The target is a haloacid dehalogenase, or one domain of it, with this sequence: MIASRITKAILVDAVHVFVRKDGSIDGQLHALLKQYPHRKILLTGADDVQMERFGLLKMPYEVFTLKHHPEKSDPAYYRKMLDHFALTSHDVVYFEHDAQAVVSARSVGIRTFHYDQDAKDLLALKEFLDMHFECESA

The starting design is a minibinder of 92 residues: LERRLKAIKRRFIDITDLLTEQLQEGQADFAPALGVMDKFQFTFVRLVGAFKRSNDDGEKRKILNAMNALLDEYDEARKKVVEEAREKKRRQ

Folding the sequences together gives this model.
Amino acid sequence: MIASRITKAILVDAVHVFVRKDGSIDGQLHALLKQYPHRKILLTGADDVQMERFGLLKMPYEVFTLKHHPEKSDPAYYRKMLDHFALTSHDVVYFEHDAQAVVSARSVGIRTFHYDQDAKDLLALKEFLDMHFECESA
Amino acid sequence: LERRLKAIKRRFIDITDLLTEQLQEGQADFAPALGVMDKFQFTFVRLVGAFKRSNDDGEKRKILNAMNALLDEYDEARKKVVEEAREKKRRQ
Repeated sequence: MIASRITKAILVDAVHVFVRKDGSIDGQLHALLKQYPHRKILLTGADDVQMERFGLLKMPYEVFTLKHHPEKSDPAYYRKMLDHFALTSHDVVYFEHDAQAVVSARSVGIRTFHYDQDAKDLLALKEFLDMHFECESA
Repeated sequence: LERRLKAIKRRFIDITDLLTEQLQEGQADFAPALGVMDKFQFTFVRLVGAFKRSNDDGEKRKILNAMNALLDEYDEARKKVVEEAREKKRRQ
């Protein structure tokens, strides 16, 4: 793609990032995401049991899963996800905690921030998002 | 200063996009490429934050110079990762 990228959606890792294992939402991350007008889509591998266990049925954003078939560690996950929403890799930005998922997403061309679930550096994440959105208007 | 910052941000994005493309084309190994992207992304976003918090034009110019130097290092690290993957293929 030669034209500048215009982001249509922010892809958000679910468990360990947007939600904790007990299903509670990270309120500070949610507040950050509310600052952006973009569509938000939570990405998970969760099956039906895990969707209920992790509270993913009660999210403020759309939730996408392939129920482990394939896992996020397989680039096919991201290709099928993009096809499902009729998006290209140039239409999205993403953040994800799992190193194998980060590599997978990057391998299909998705701009991906490797978010440390322990450090929870929201300022770094904000700068990543803002930087990409600012440069779209150039 | 703001226009300079925007140009520097675009250069960072372009280097990252190029390394991503090289990873997609099998010209770079996953672990080294991930390490390079993470290292330079972490440092770069912190420098952007420092620029935004500064109220002194002299300090802002020093931060822009540091960002430019960082991007030169990033581009060299990208080239090294690609060259190392090429070397491994030639040995196989």

All structures and outcomes here are computed rather than measured, and each effect comes from comparing predicted complexes.

The site centres on two target helices, one carrying V103 and R106 and the other running through A124, F128, M131 and C135, along with a strand bearing F113 and H114. The binder meets it with helices 1 and 2. Binder residues F12, I13 and F44 gather around target M131, while binder L34 and M37 lie against target R106. Salt bridges flank this packing: the binder's K9 pairs with target E134, its D17 with target R5 and R111, its D38 with target R106, and its K52 with target E127.

Each trial makes one or more swaps in the parent sequence, meaning the best design so far, and is judged against it.

Trial 1. The binder with D17Q and F30I is predicted to underperform the parent sequence. On helix 1, the neutral glutamine loses both of aspartate's salt bridges and only grazes target H90. On helix 2, isoleucine brushes target V103 as lightly as phenylalanine does. Binder D38 also loses a hydrogen bond to target H114. The missing charge is the likeliest cause, although the two swaps are not separated.

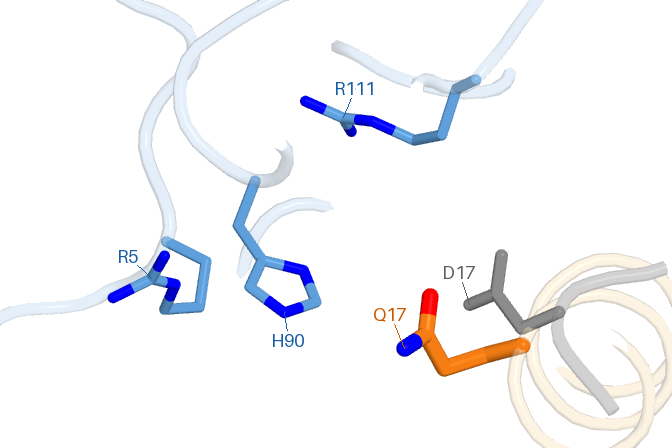
D17Q, with the old side chain in gray, the new one in orange, and target R5, H90 and R111 in blue. Only one of the repeated predictions is pictured each time, with dashes for its possible hydrogen bonds; some don't hold up in repeat predictions, and the text doesn't count them.

Trial 2. My read on K6G is probably no real difference in predicted affinity. This helix 1 lysine only skims target E134, C135 and S137, and glycine makes no lasting contact. The side chain appears to contribute little. A tie leaves the parent sequence in place.

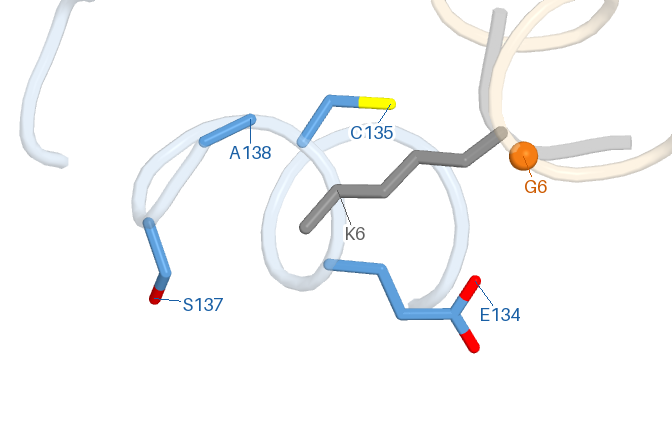
K6G beside target E134, C135, S137 and A138.

Trial 3. The predicted consequence of L23W is greatly weakened binding. Leucine, on helix 1, has no regular partner on the target, whereas tryptophan presses against target R106 and S107. Meanwhile binder T20 leaves target G109, and binder Q24 and D38 lose their hydrogen bonds to the target's V108 backbone and H114. The large ring plausibly acts as a wedge, gaining contacts at its neighbours' expense.

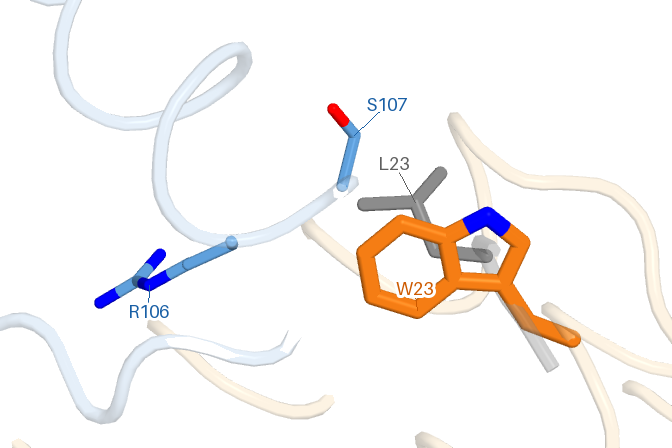
L23W with target R106 and S107.

Trial 4. With I13L and D17S, modelled binding suffers badly. On helix 1, leucine touches the same target residues as isoleucine: M131, H132 and C135. Serine, short and uncharged, loses both arginine partners and finds no replacement. This again suggests that the charge at 17 matters, but leucine's different branching may also carry a cost.

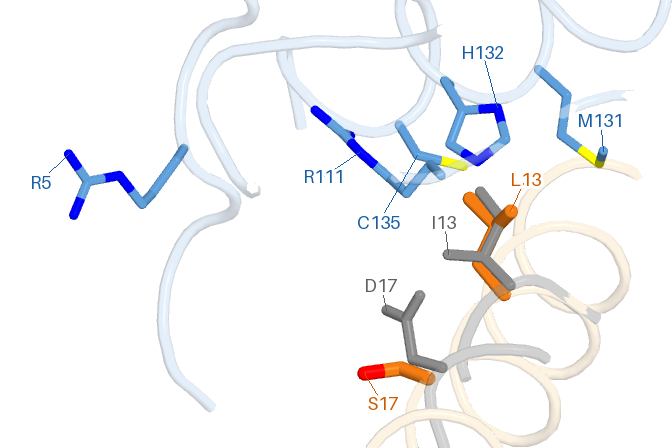
I13L and D17S with target R5, R111, M131, H132 and C135.

Trial 5. The bottom line on D17E is poorer predicted binding. Glutamate keeps the negative charge and the salt bridge to target R5, but loses the one to target R111. Its extra methylene probably puts the carboxylate in a less useful place. Even a conservative swap can cost something when a salt bridge depends on geometry.

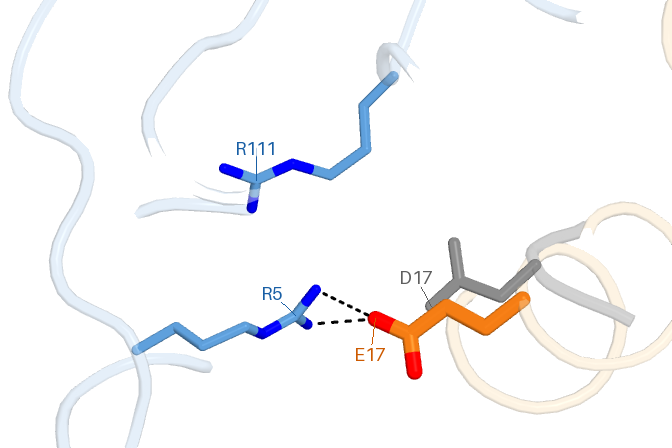
D17E with target R5 and R111.

Trial 6. In the R10I variant, the computed interaction with the target is preserved. Arginine on helix 1 rests against target C135 and hydrogen bonds to its backbone. Isoleucine keeps only the packing, so that hydrogen bond seems dispensable. The parent sequence is still the starting design.

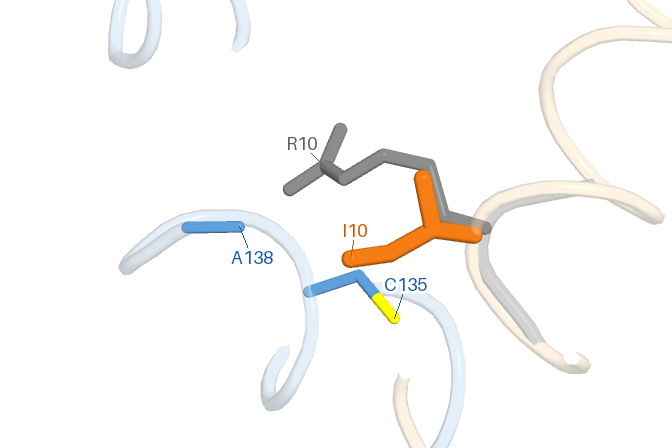
R10I near target C135 and A138.

Trial 7. The binder with F30L is predicted to match the parent sequence. Leucine settles against target V103, which phenylalanine hardly reaches. Closer contact here brings no evident benefit, and the swap is not kept.

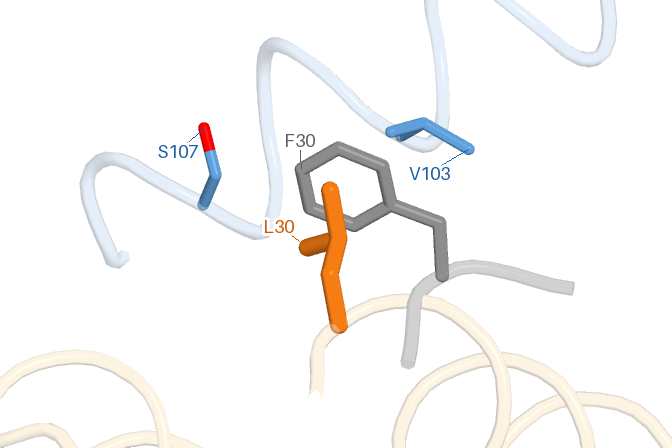
F30L with target V103 and S107.

Trial 8. I read F44Y as a large loss in predicted affinity. Both rings reach from helix 2 to target M131, so the contacts alone do not explain the result. One possibility is that tyrosine's hydroxyl enters a snug, nonpolar space, where it would give up water without finding a hydrogen bond partner.

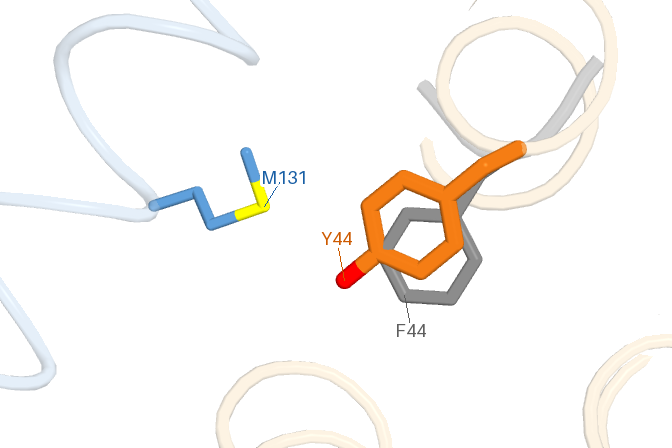
F44Y beside target M131.

Trial 9. The expected consequence of K9M is strengthened binding. Lysine on helix 1 lies against target M131 and pairs with target E134. Methionine gives up that salt bridge but contacts both M131 and C135, and a flexible nonpolar chain probably suits this sulfur-rich patch better. Elsewhere, binder V45 gains contact with target F128, and binder R46 and K52 form salt bridges with target D121 and E134, respectively. Binder D17 lets go of target R5, which, alongside trial 5, suggests that R111 is its more valuable partner. K9M joins the parent sequence.

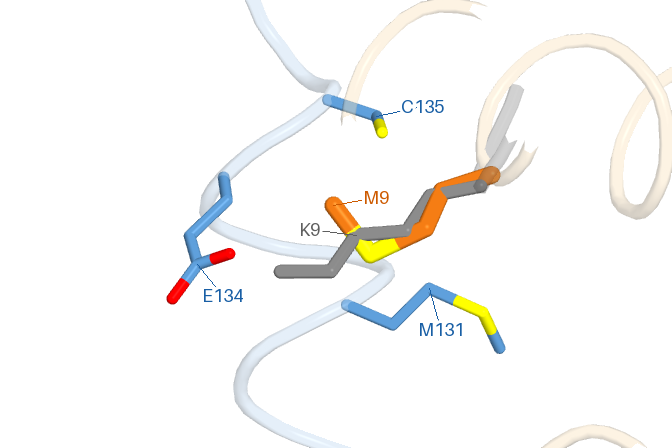
K9M with target M131, E134 and C135.

Trial 10. As for R10F with L34W, predicted binding suffers severely. Phenylalanine stays against target C135 without the backbone hydrogen bond. On helix 2, leucine spans target V103 and R106, while tryptophan keeps V103 and exchanges R106 for H114. A hydrogen bond from binder Q41 to target R106 also disappears. Since position 10 tolerates isoleucine, the bulk of W34 is the stronger suspect, though neither swap is tested alone.

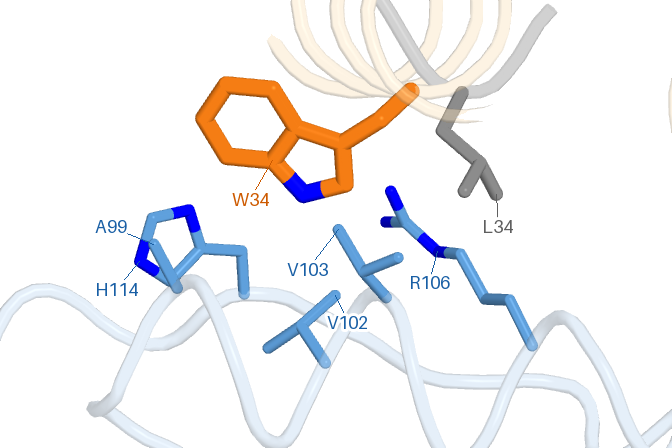
L34W among target A99, V102, V103, R106 and H114.

Trial 11. The bottom line on V45L with V48H is much poorer modelled binding. Both sit on helix 2. Valine 45 contacts target A124, E127 and F128, and leucine leaves A124 while adding F113 and M131. Histidine 48 hydrogen bonds to target E127, which valine only brushes, and binder K52 gains a salt bridge to target D130. However, binder K6 loses its hydrogen bond to the target's E134 backbone, and binder Q41 loses those to target R106 and the T112 backbone. The larger side chains may shift how the helix sits, and either could be responsible.

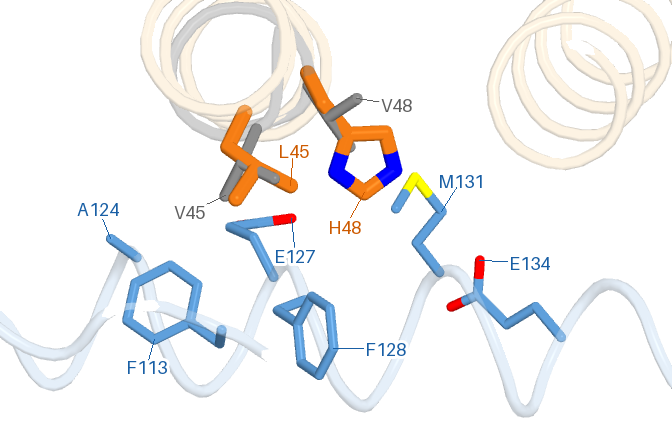
V45L and V48H with target F113, A124, E127, F128, M131 and E134.

Trial 12. In the Q24Y variant, the predicted interaction is weakened. Glutamine on helix 1 hydrogen bonds to the backbone of target V108. Tyrosine instead leans on target S107 and V108, and binder Q41 loses its bond to the target's T112 backbone. As at neighbouring position 23, a large ring may crowd this end of the interface.

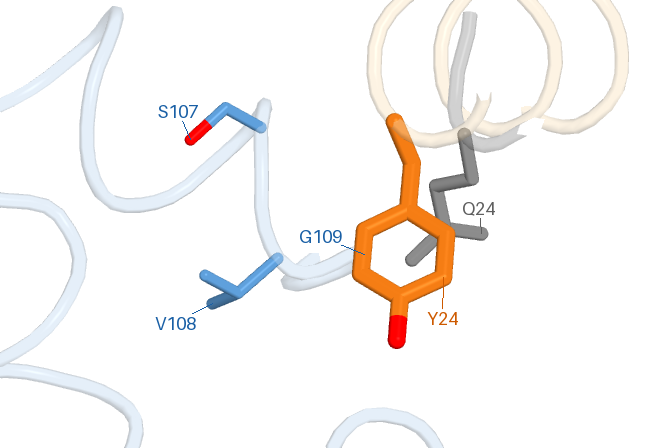
Q24Y with target S107, V108 and G109.

Trial 13. The binder with F30K and F42L is predicted to outbind the parent sequence. In the current parent, F30 rests on target S107. Lysine lies against target V103 instead, presumably using its hydrocarbon stem while its charge stays in water. Further along helix 2, F42 has no consistent contact, but leucine reaches target F113. Binder Q41 also gains a hydrogen bond to the backbone of target H114. Helix 2 may fit the target strand better without the two rings, though the credit cannot be divided. Both swaps are carried forward.

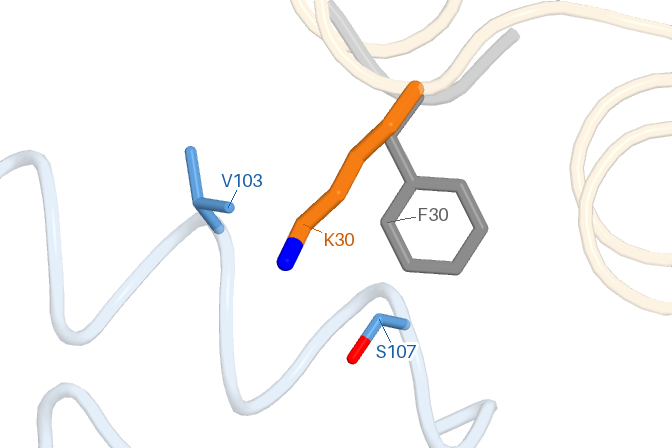
F30K with target V103 and S107.

Trial 14. My read on E84A is probably no real change in computed affinity. The position is on helix 3, and neither glutamate nor alanine engages the target, which fits the lack of effect. The swap is not kept.

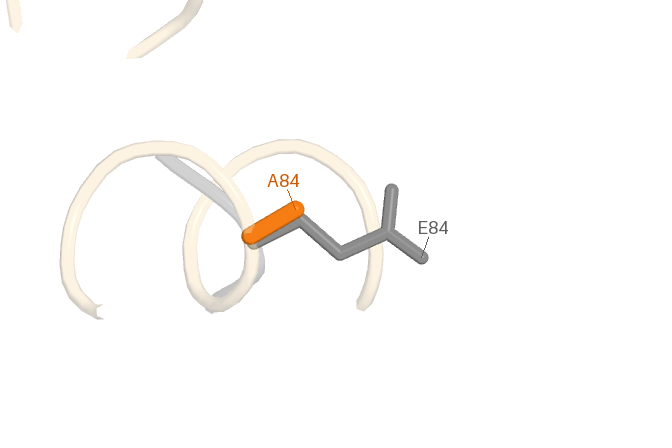
E84A, with no target residue near enough to be drawn.

Trial 15. The predicted consequence of K6N with Q24G is preserved binding. Asparagine gives up lysine's hydrogen bond to the target's E134 backbone and only skims target C135. Q24 is already in faint contact with target S107, V108 and G109 in this parent, so glycine removes little. Binder T20 and L23 pick up target R106, binder L34 moves from R106 to target V102, and binder Q41 loses its bonds to target R106 and T112. The gains may offset the losses, or those hydrogen bonds may matter little. The parent sequence stands.

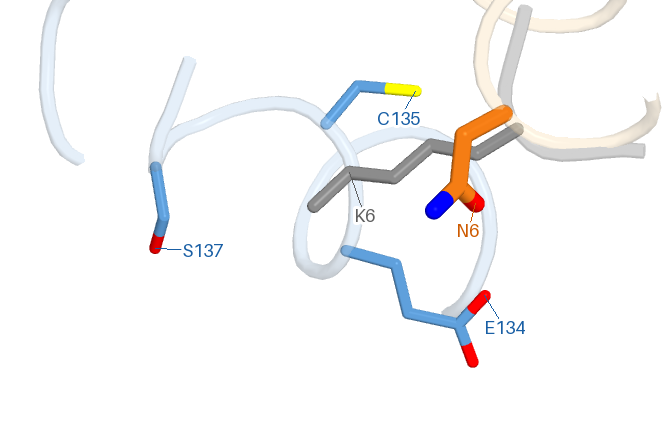
K6N near target E134, C135 and S137.

Trial 16. With Q24G and V48E, modelled binding suffers. Glycine has no lasting target contact, and the shifts around target R106 resemble those in trial 15. Where V48 merely grazes target E127, glutamate places a negative charge near both target E127 and E134. Because Q24G is tolerated alongside K6N, repulsion at position 48 is the likelier cause.

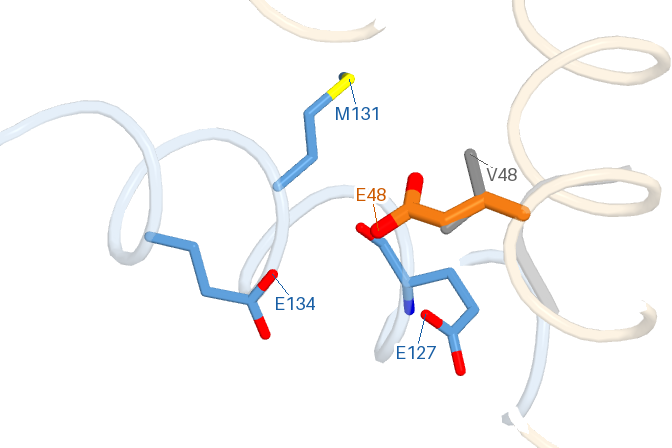
V48E with target E127, M131 and E134.

The best design overall comes from trial 13 and carries K9M, F30K and F42L: LERRLKAIMRRFIDITDLLTEQLQEGQADKAPALGVMDKFQLTFVRLVGAFKRSNDDGEKRKILNAMNALLDEYDEARKKVVEEAREKKRRQ

It is predicted to bind far better than the starting design, and its interface is modelled with confidence.

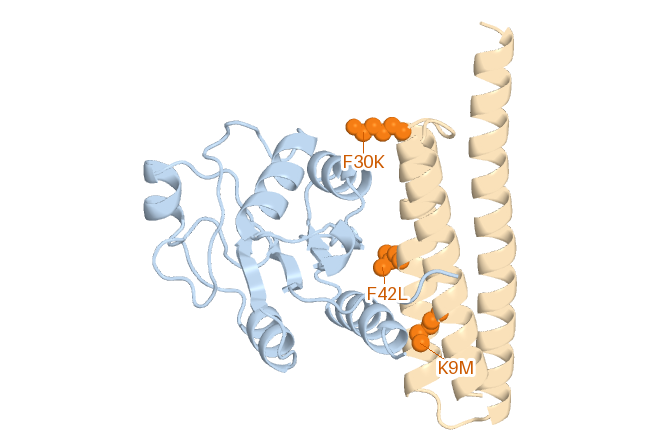
The whole final complex, with the target in pale blue, the binder in pale orange, and the side chains changed by K9M, F30K and F42L as orange spheres.

The predictions favor a binder that covers target M131 and C135 with nonpolar side chains: methionine at 9, together with F12, I13 and F44. They also favor aspartate at 17, facing target R111. On helix 2, they prefer K30 and L42 as a pair, against target V103 and F113, while retaining leucine at 34 and valines at 45 and 48. In the best model, binder Q41 hydrogen bonds to the target strand, and binder D38, R46 and K52 pair with opposite charges on the target, although no swap tests these positions. Binder positions 6, 10 and 84 appear more forgiving.

The predictions argue against tyrosine at 44, a longer acid at 17, and large rings at 23 or 24. With less certainty, because the swaps come in pairs, they also discourage a neutral residue at 17, extra bulk at 34, 45 or 48, and a negative charge at 48 beside the target's glutamates.